The target is PTS sugar transporter subunit IIA, from bacteria.

Target sequence: MVSIRECVSRDLIFIKNEVPSKEKALDFLCSRIADFKKTEAAFLREAVLERESKISTGIGLGIAVPHGRLPGWGETTLSILLLRKPVEYDALDNKPVRLILLFISDRDKPCDHINLLSRISYILSEEDNLESLLKSETPEELYKSFIEYSTQV

Starting minibinder sequence: DEEEEEEEIEMLEEMLEELEEEEDEEDVKEAAKNIKKMIKTLKKKGRTSDGGFMKLMMLKSIHYEFKMEKAEKAKKAKK

Predicted complex (target, then binder):
């Protein structure tokens, strides 16, 4: 798998005041990745929702890491959404979510999603890193902070 | 509830051992390094702290993906 810097683009980092629902948040991010990769959003949504149906990716403390795998995808693509107002997500700690890191990985590269998930987990499990990301005021600030923290994993 | 916590840690350490045995993949080595650090911190701080709780939940999510990958490999090997 390539570095985290190669998985994320400035064009896929978003800050919004709120979203109507968990489903709309996932739909938004899947659509943005699909537009970025010039493919059909329905494929991404289906893969992400199938994974989400097994066990919620709302892992707690306002964080969700939704993901899916598609055949022939190539390099893993990560998109980030920070919300000012949390959205109800059915998270495992029963708290709403503010930070969503959605990624699509290649189904034919079996370790890519585990490797990326472990790196994201390491970054976000440090309280100072998470607090800094949540305080981001612009997508550029969020992007730069995330990239900076990713150089440690 | 010390028995439940110990069972969860044992489950995660078993995953780590399996990942470390696949040492010829660079991506696997990096994931194992990160997982190992998170397990060490979880054991030191306990799961009731915010940092320990987050690490536990993330490690359980990784473990789920690991199990699903093993299940897919087993199905393909039977074909």
């Amino acid at each position: 798998m390539v570095s985290i810097r190669e998985c994320v683009s400035r064009d896929l980092i978003f800050i919004k005041n709120e979203v109507p629902s968990k489903e709309k948040a996932l739909d938004f991010l899947c659509s943005r990745i699909a537009d970025f990769k010039k493919t059909e959003a329905a494929f991404l949504r289906e893969a992400v929702l199938e994974r989400e149906s097994k066990i919620s990716t709302g892992i707690g403390l306002g964080i969700a890491v939704p993901h899916g795998r598609l055949p022939g995808w190539g390099e893993t693509t990560l998109s980030i959404l920070l919300l000012r107002k949390p959205v109800e997500y059915d998270a495992l700690d029963n708290k709403p979510v503010r930070l969503i890191l959605l990624f699509i990985s290649d189904r034919d590269k079996p370790c890519d999603h585990i490797n990326l998930l472990s790196r994201i987990s390491y970054i976000l499990s440090e309280e100072d890193n998470l607090e800094s990301l949540l305080k981001s005021e612009t997508p550029e600030e969020l992007y730069k902070s995330f990239i900076e923290y990713s150089t440690q994993v | 509830d010390e028995e439940e916590e110990e069972e969860e840690i044992e489950m995660l350490e078993e995953m780590l051992e399996e990942l470390e045995e696949e040492e010829d993949e660079e991506d696997v080595k990096e994931a194992a390094k990160n997982i190992k650090k998170m397990i060490k911190t979880l054991k030191k701080k306990g799961r009731t702290s915010d940092g320990g709780f987050m690490k536990l939940m993330m490690l359980k999510s990784i473990h789920y993906e690991f199990k699903m990958e093993k299940a897919e490999k087993a199905k393909k090997a039977k074909k």

All structures here are predictions, and every effect on binding is computed from them rather than measured.

The combination E30Q, A31Y, F53W and E65A is expected to weaken binding greatly, so the starting design remains the template for further mutations. In the binder's third helix, E65 forms a salt bridge with target R51 and hydrogen bonds with target H67 and H113, none of which alanine can make. The new Y31 lies against target C111, I114 and N115, but the lost polar network probably outweighs this gain.

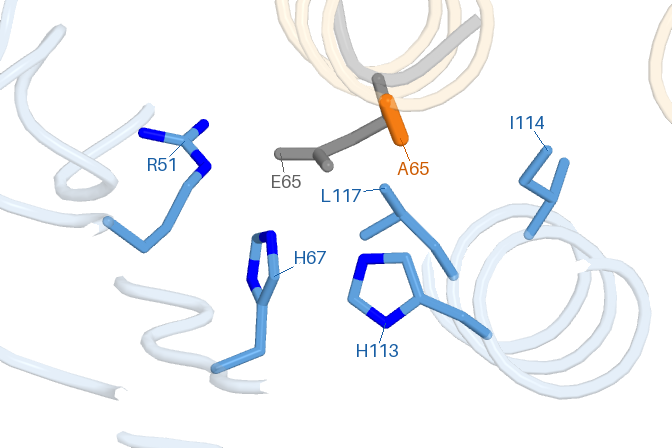
E65A beside target R51, H67 and H113, with the old side chain gray, the new one orange and target residues blue. The close-ups each come from a single predicted structure, whose polar contacts are dashed; only those that persist from model to model count as bonds in the text.

With D27N, F53M, S61M and I62L, predicted affinity is about the same as that of the template, which is kept. Binder N27 replaces a like-charge approach to target D112 with a hydrogen bond, and M61 reaches target T57 and I59. However, M53 loses the phenylalanine's contacts with target L61 and D93, so gains and losses may cancel.

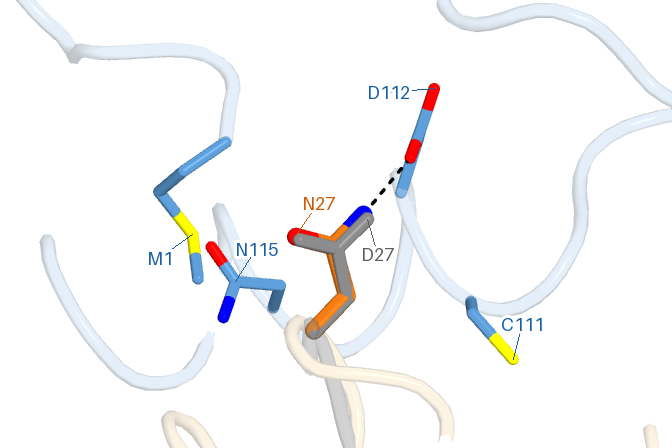
D27N with target M1, C111, D112 and N115.

For D27R and E65L, the prediction is that binding falls sharply, and neither is kept. Binder R27 gains a salt bridge to target D112, while L65 rests against target H67 and L117 without the glutamate's salt bridge or hydrogen bonds. Nonpolar contact seems a poor substitute for a carboxylate here.

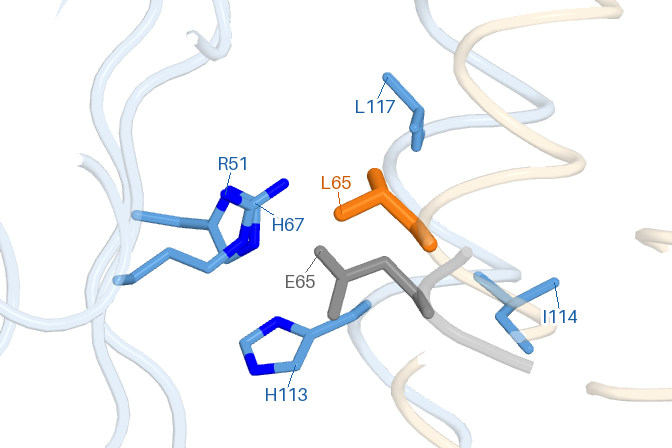
E65L with target R51, H67, H113 and L117.

The binder bearing E30L and M38S is modelled to engage the target about as tightly as the template, which stays. In the second helix, L30 gains contact with target R119, whereas the short S38 gives up most of the methionine's packing against target S121 and Y122. One change may offset the other.

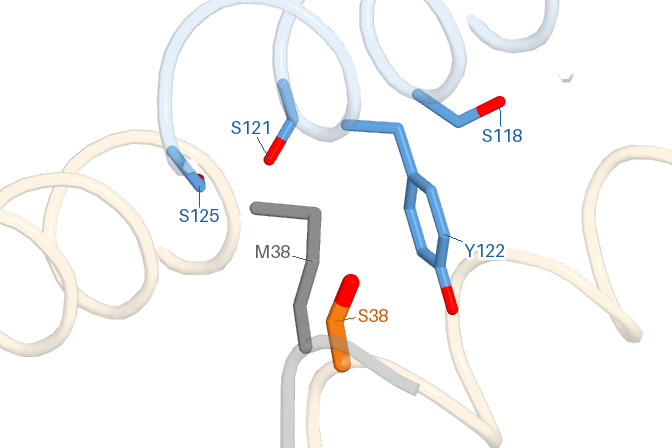
M38S with target S118, S121, Y122 and S125.

K55T and M58D, placed in the template, shift predicted binding very unfavorably and are dropped. Binder K55 normally hydrogen-bonds to target S125 and pairs with target E126, while M58 lies against target I59, S121 and L124. The variant cannot be placed reliably on the target, so its contacts are unknown. Losing the lysine's bonds and putting a charge beside nonpolar residues are both plausible costs.

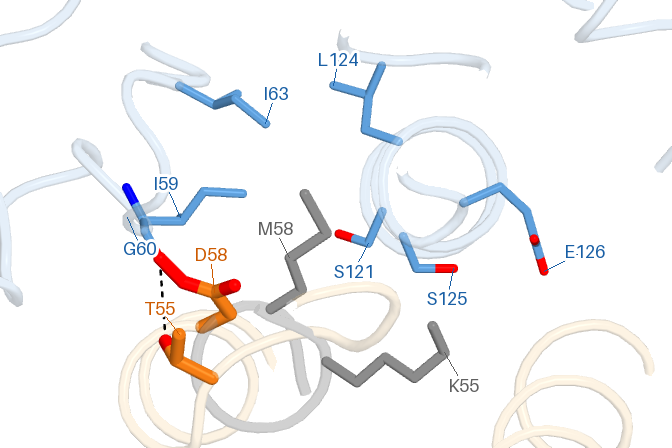
M58D and K55T with target I59, S121, L124, S125 and E126.

K37I with D50M is expected to leave binding essentially as it is, and the template stands. Like the lysine before it, binder I37 touches target Y122. Binder M50 removes a negative charge near target E127 and packs against that residue instead of target L61, but relieving the repulsion brings no evident net benefit.

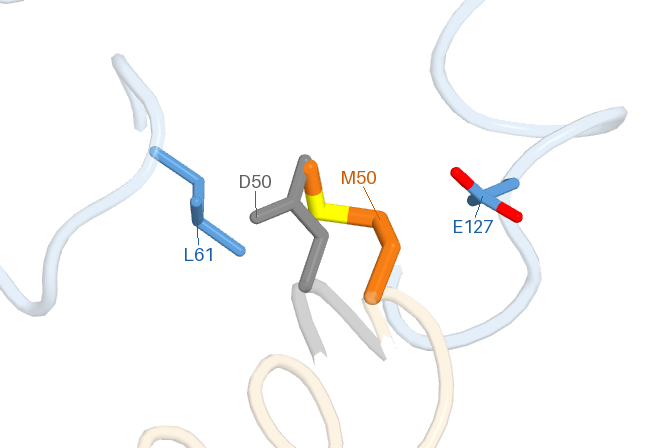
D50M with target L61 and E127.

The design with E30W, N34Y, M57E and E65W has a far lower computed affinity than the template and is set aside. Binder W65 spreads across a broad target surface, including R51, I55, T57 and H67, yet loses the glutamate's polar bonds. Binder E57 also abandons target I59 and L92. The added aromatic contacts apparently cannot repay these losses.

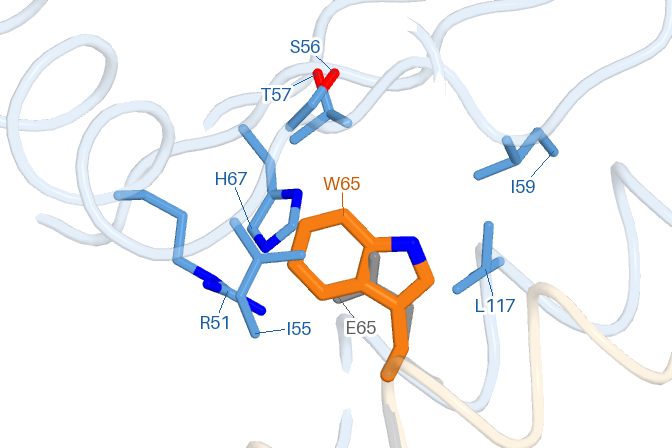
E65W with target R51, I55, T57 and H67, the old binder overlaid on the new pose.

For N34L, M58A and E69V, the prediction is that binding rises, and this design becomes the template. Binder L34 keeps target Y122 and exchanges target S118 for R119 and V153. Binder V69 gives up a salt bridge to target R69 but sits against the nonpolar target residues P110 and I114, while A58 sheds most of the methionine's contacts. Better hydrophobic matching at binder positions 34 and 69 may explain the gain, though no mutation is isolated.

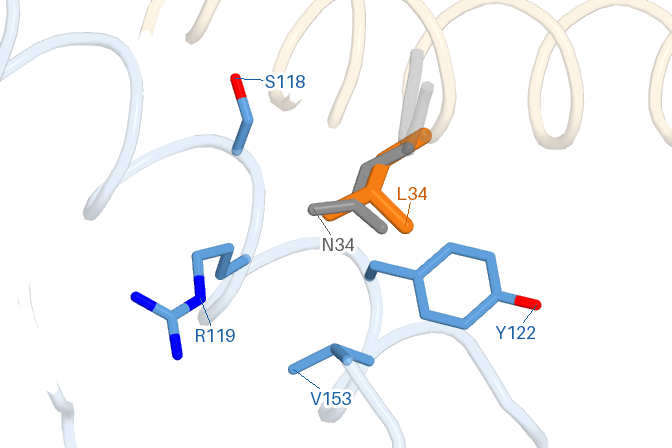
N34L with target S118, R119, Y122 and V153.

The binder bearing E65D alone is predicted to engage the target more tightly than the template, and the mutation is carried forward. Aspartate preserves the salt bridge to target R51 and the hydrogen bond to target H67, and still touches target H113, though without a hydrogen bond. The site seems to want a carboxylate, and a shorter, less flexible side chain may supply it at lower conformational cost.

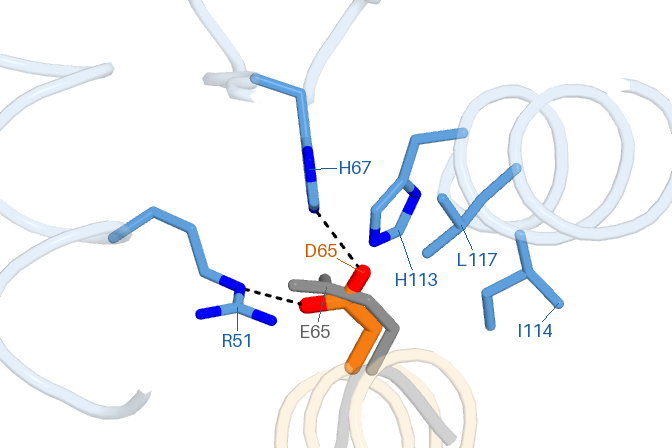
E65D with target R51, H67 and H113.

Introduced together, M54H and F66L shift computed binding unfavorably and are not adopted. Binder L66 touches target I114 as the phenylalanine does. Binder H54 gains hydrogen bonds to the target backbone at I59, G60 and L124, but puts a polar ring among target I59, L61 and I63. Stripping water from that ring may cost more than the bonds return.

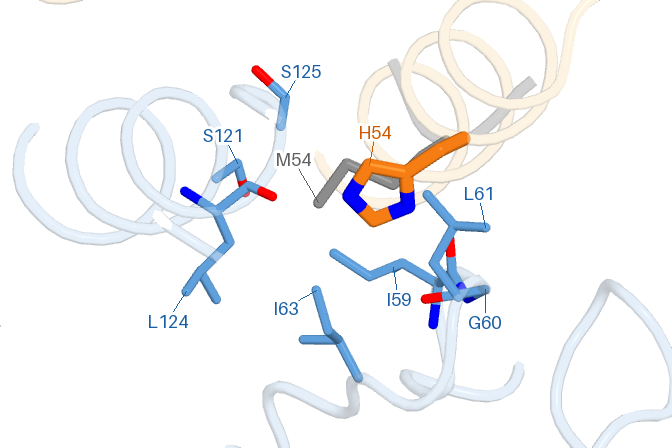
M54H with target I59, G60, L61, I63 and L124.

The set A31V, F53L, V69W and E72D is expected to weaken binding, leaving the template unchanged. Binder L53 loses target L92 and D93, and the bulky W69 keeps target P110 but not I114. Since D72 retains the salt bridge to target R69 and V31 adds contacts, the lost packing is the likelier cause.

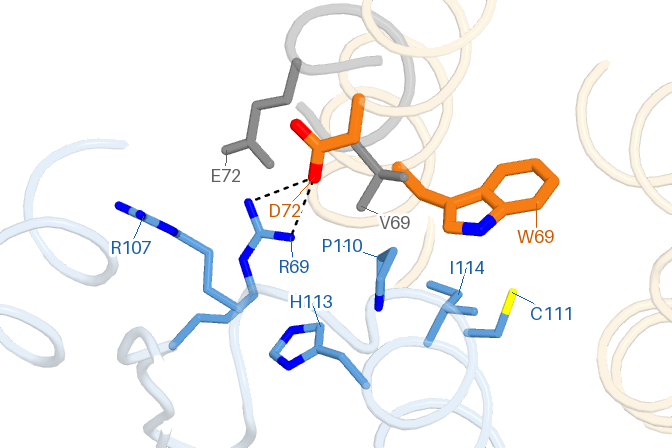
V69W and E72D with target R69, R107, P110 and I114.

With E26P, Q in place of E at position 30 (E30Q), M57Y and S61M, predicted affinity is higher, and all four mutations enter the template. Binder M61 trades the serine's hydrogen bond to target R51 for packing against target T57, I59, V65, H67 and L117. Binder Y57 keeps target I59 and L92 and adds D93. Binder Q30 meets target M1 and R119, while P26 makes no lasting contact. Fuller packing plausibly helps, although S61M also appears in an earlier, neutral design and cannot take sole credit.

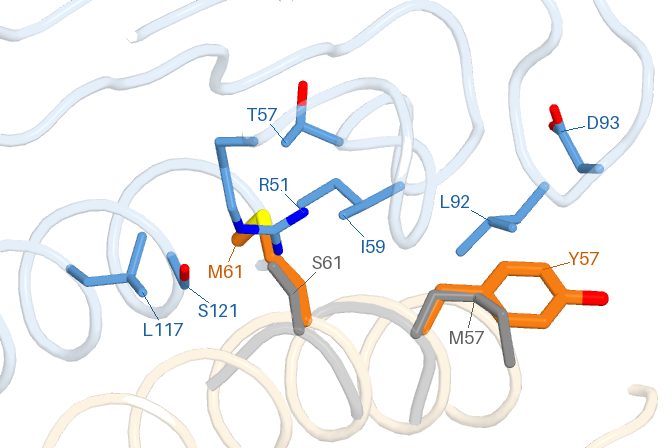
S61M and M57Y with target T57, I59, L92, D93 and L117.

For D27G, A31L and K55D, computed binding is steeply down, and the template is retained. Binder D55 loses the lysine's hydrogen bonds to target S125 and its salt bridge to target E126, bringing a negative charge toward an acidic stretch. Binder G27 also loses bonds to target V2 and N115, while L31 still touches target I114. The charge reversal is a reasonable suspect.

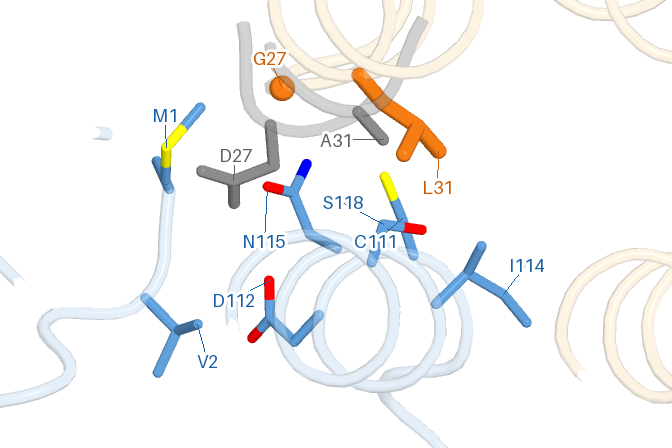
D27G and A31L with target V2, D112, I114 and N115.

The binder bearing L19M, L34E, K55R and I62E is modelled to hold the target far less tightly than the template and is discarded. Binder E34 loses most of the leucine's packing against target R119, Y122 and V153, and E62 puts a charge against target I114 and L117. Binder R55 stays positive but lacks the lysine's polar bonds, and M19 makes no stable contact. Both acids replace hydrophobic contact residues, which probably contributes.

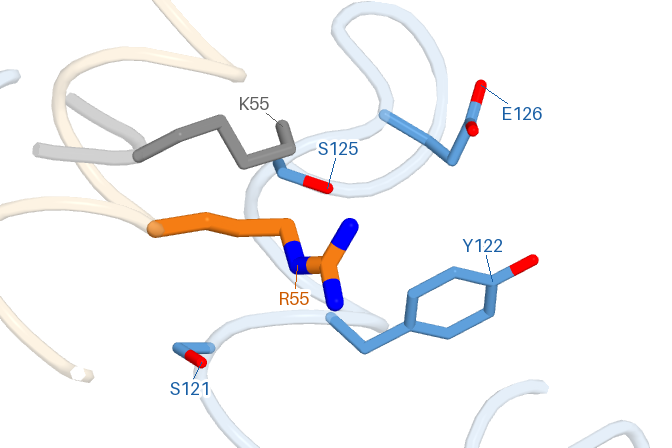
K55R with target S121, Y122, S125 and E126.

F53Q and I62L, placed in the template, leave predicted binding about where it is and are not taken up. Binder L62 covers target L117 and S118 just as isoleucine does, suggesting that either aliphatic shape fits. Binder Q53 only grazes target I59 and D93, so the aromatic ring appears dispensable in this setting.

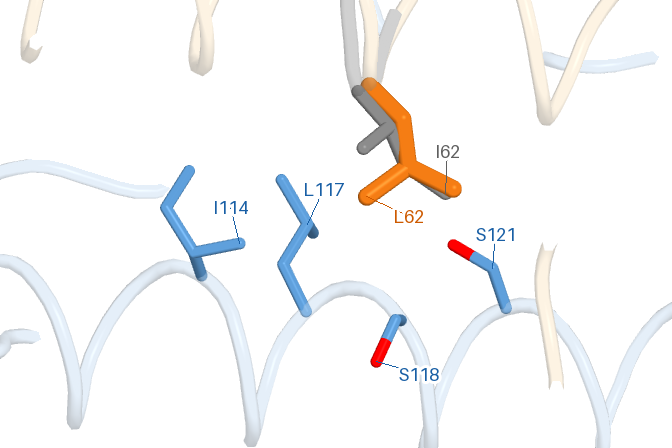
I62L with target I114, L117, S118 and S121.

D27G with F66L is expected to improve binding, and the pair joins the template. Binder G27 removes a negative charge near target D112 while keeping a backbone hydrogen bond to target N115. Binder L66 settles against target I114, which the phenylalanine only brushes in the preceding template. Each mutation has appeared in a design predicted to be weaker, which suggests that their companions there, M54H in one and A31L or K55D in the other, account for those losses.

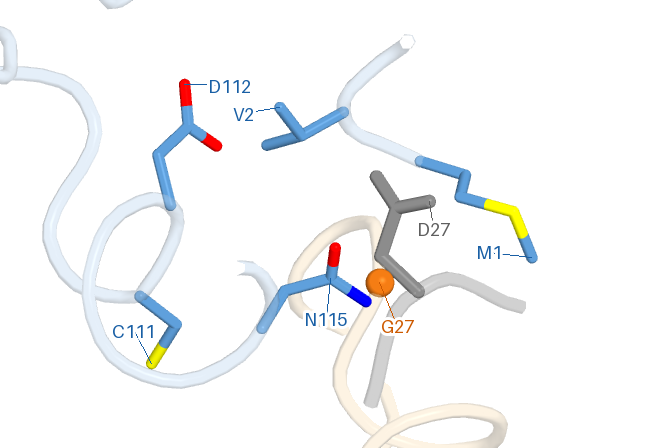
D27G with target M1, V2, C111, D112 and N115.

The variant with Q30N, K37R, D50L and A58N has a much lower modelled affinity than the template and is not kept. Binder R37 and N58 gain hydrogen bonds to target Y122 and S121, respectively, and N30 remains peripheral. Meanwhile, L50 loses target E127, and binder I35 and I62 lose their packing against target S118. These contacts do not clearly explain so large a drop.

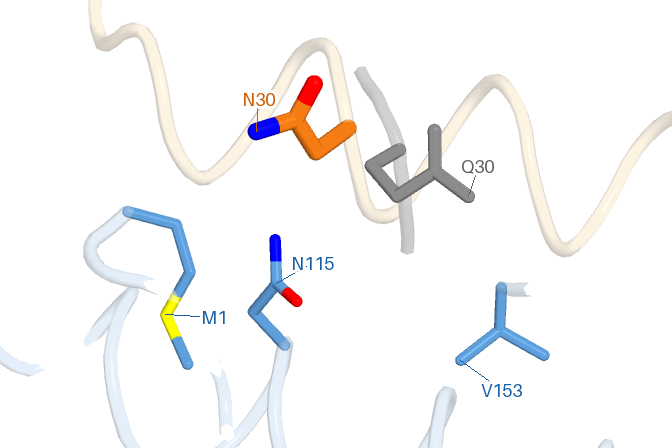
Q30N with target M1, N115 and V153.

For A31T, A58M and M61H, the prediction is that binding drops markedly, so the template holds. Binder H61 hydrogen-bonds to target R51 and the backbone of target S56, but leaves the methionine's contacts with target I59, H67 and L117. Binder T31 hardly meets the target, and M58 regains target S121. Lost hydrophobic packing at binder position 61 may be the main cost, although restored bulk at 58 could also matter.

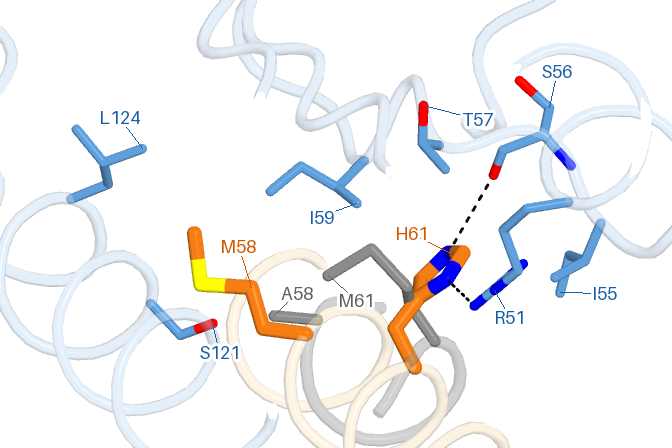
M61H and A58M with target R51, S56, T57, I59 and S121.

The binder bearing D50E, G51A, E72A and K73Y is predicted to engage the target less tightly than the template and is passed over. Binder A72 forfeits salt bridges to target R69 and R107, E50 still places a like charge near target E127, and A51 makes little contact. The new packing of Y73 against target P110 seemingly does not compensate.

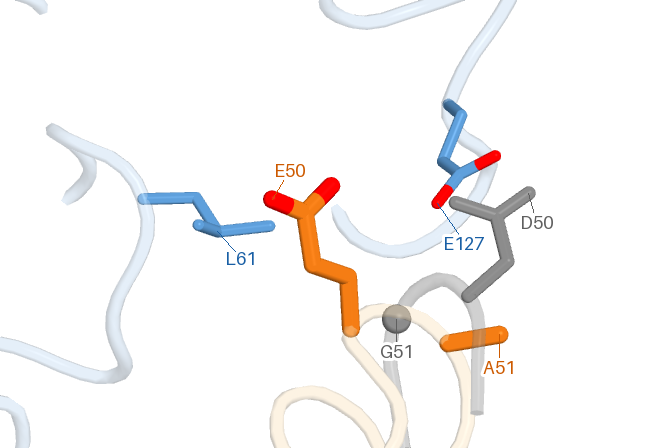
D50E and G51A with target L61 and E127, the old binder overlaid on the new pose.

The best design overall carries E26P, D27G, E30Q, N34L, M57Y, M58A, S61M, E65D, F66L and E69V, and is predicted to bind far more strongly than the starting design.

Final sequence: DEEEEEEEIEMLEEMLEELEEEEDEPGVKQAAKLIKKMIKTLKKKGRTSDGGFMKLYALKMIHYDLKMVKAEKAKKAKK

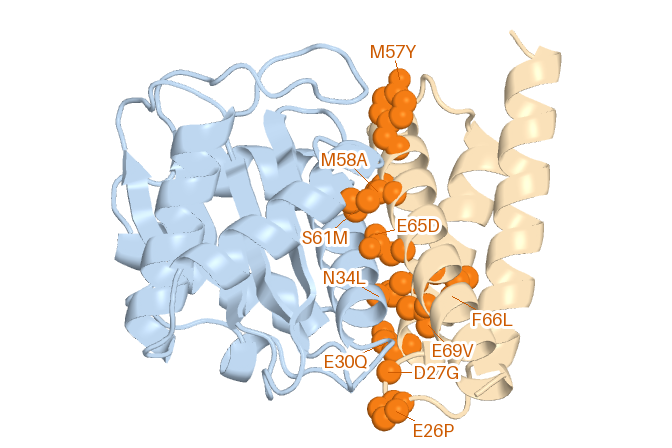
The final complex, with the target pale blue, the binder pale orange and side chains that differ from the start as orange spheres.

The predictions favor a binder whose third helix combines an acidic anchor with hydrophobic packing. The clearest preference is for a carboxylate at binder position 65, facing target R51, H67 and H113, with aspartate ahead of glutamate. The other preferences are inferred from mutations made in groups. Binder M54, Y57 and M61 cover the surface around target I59, with a small alanine sufficient at 58. Aliphatic side chains at binder positions 62, 66 and 69 suit target L117, I114 and P110, respectively, and leucine at 34 in the second helix suits the patch around target Y122. At the edges, the favored binder keeps lysine at 55 near target S125, an acid at 72 for target R69 and R107, and glycine at 27 near target N115.

The predictions disfavor removing the acid at binder position 65, adding acids at 34, 55, 57, 58 or 62, and replacing the methionines at 54 or 61 with histidine. Extra hydrogen bonds or larger side chains do not reliably improve predicted binding when they come at the expense of the anchor or the packing around it.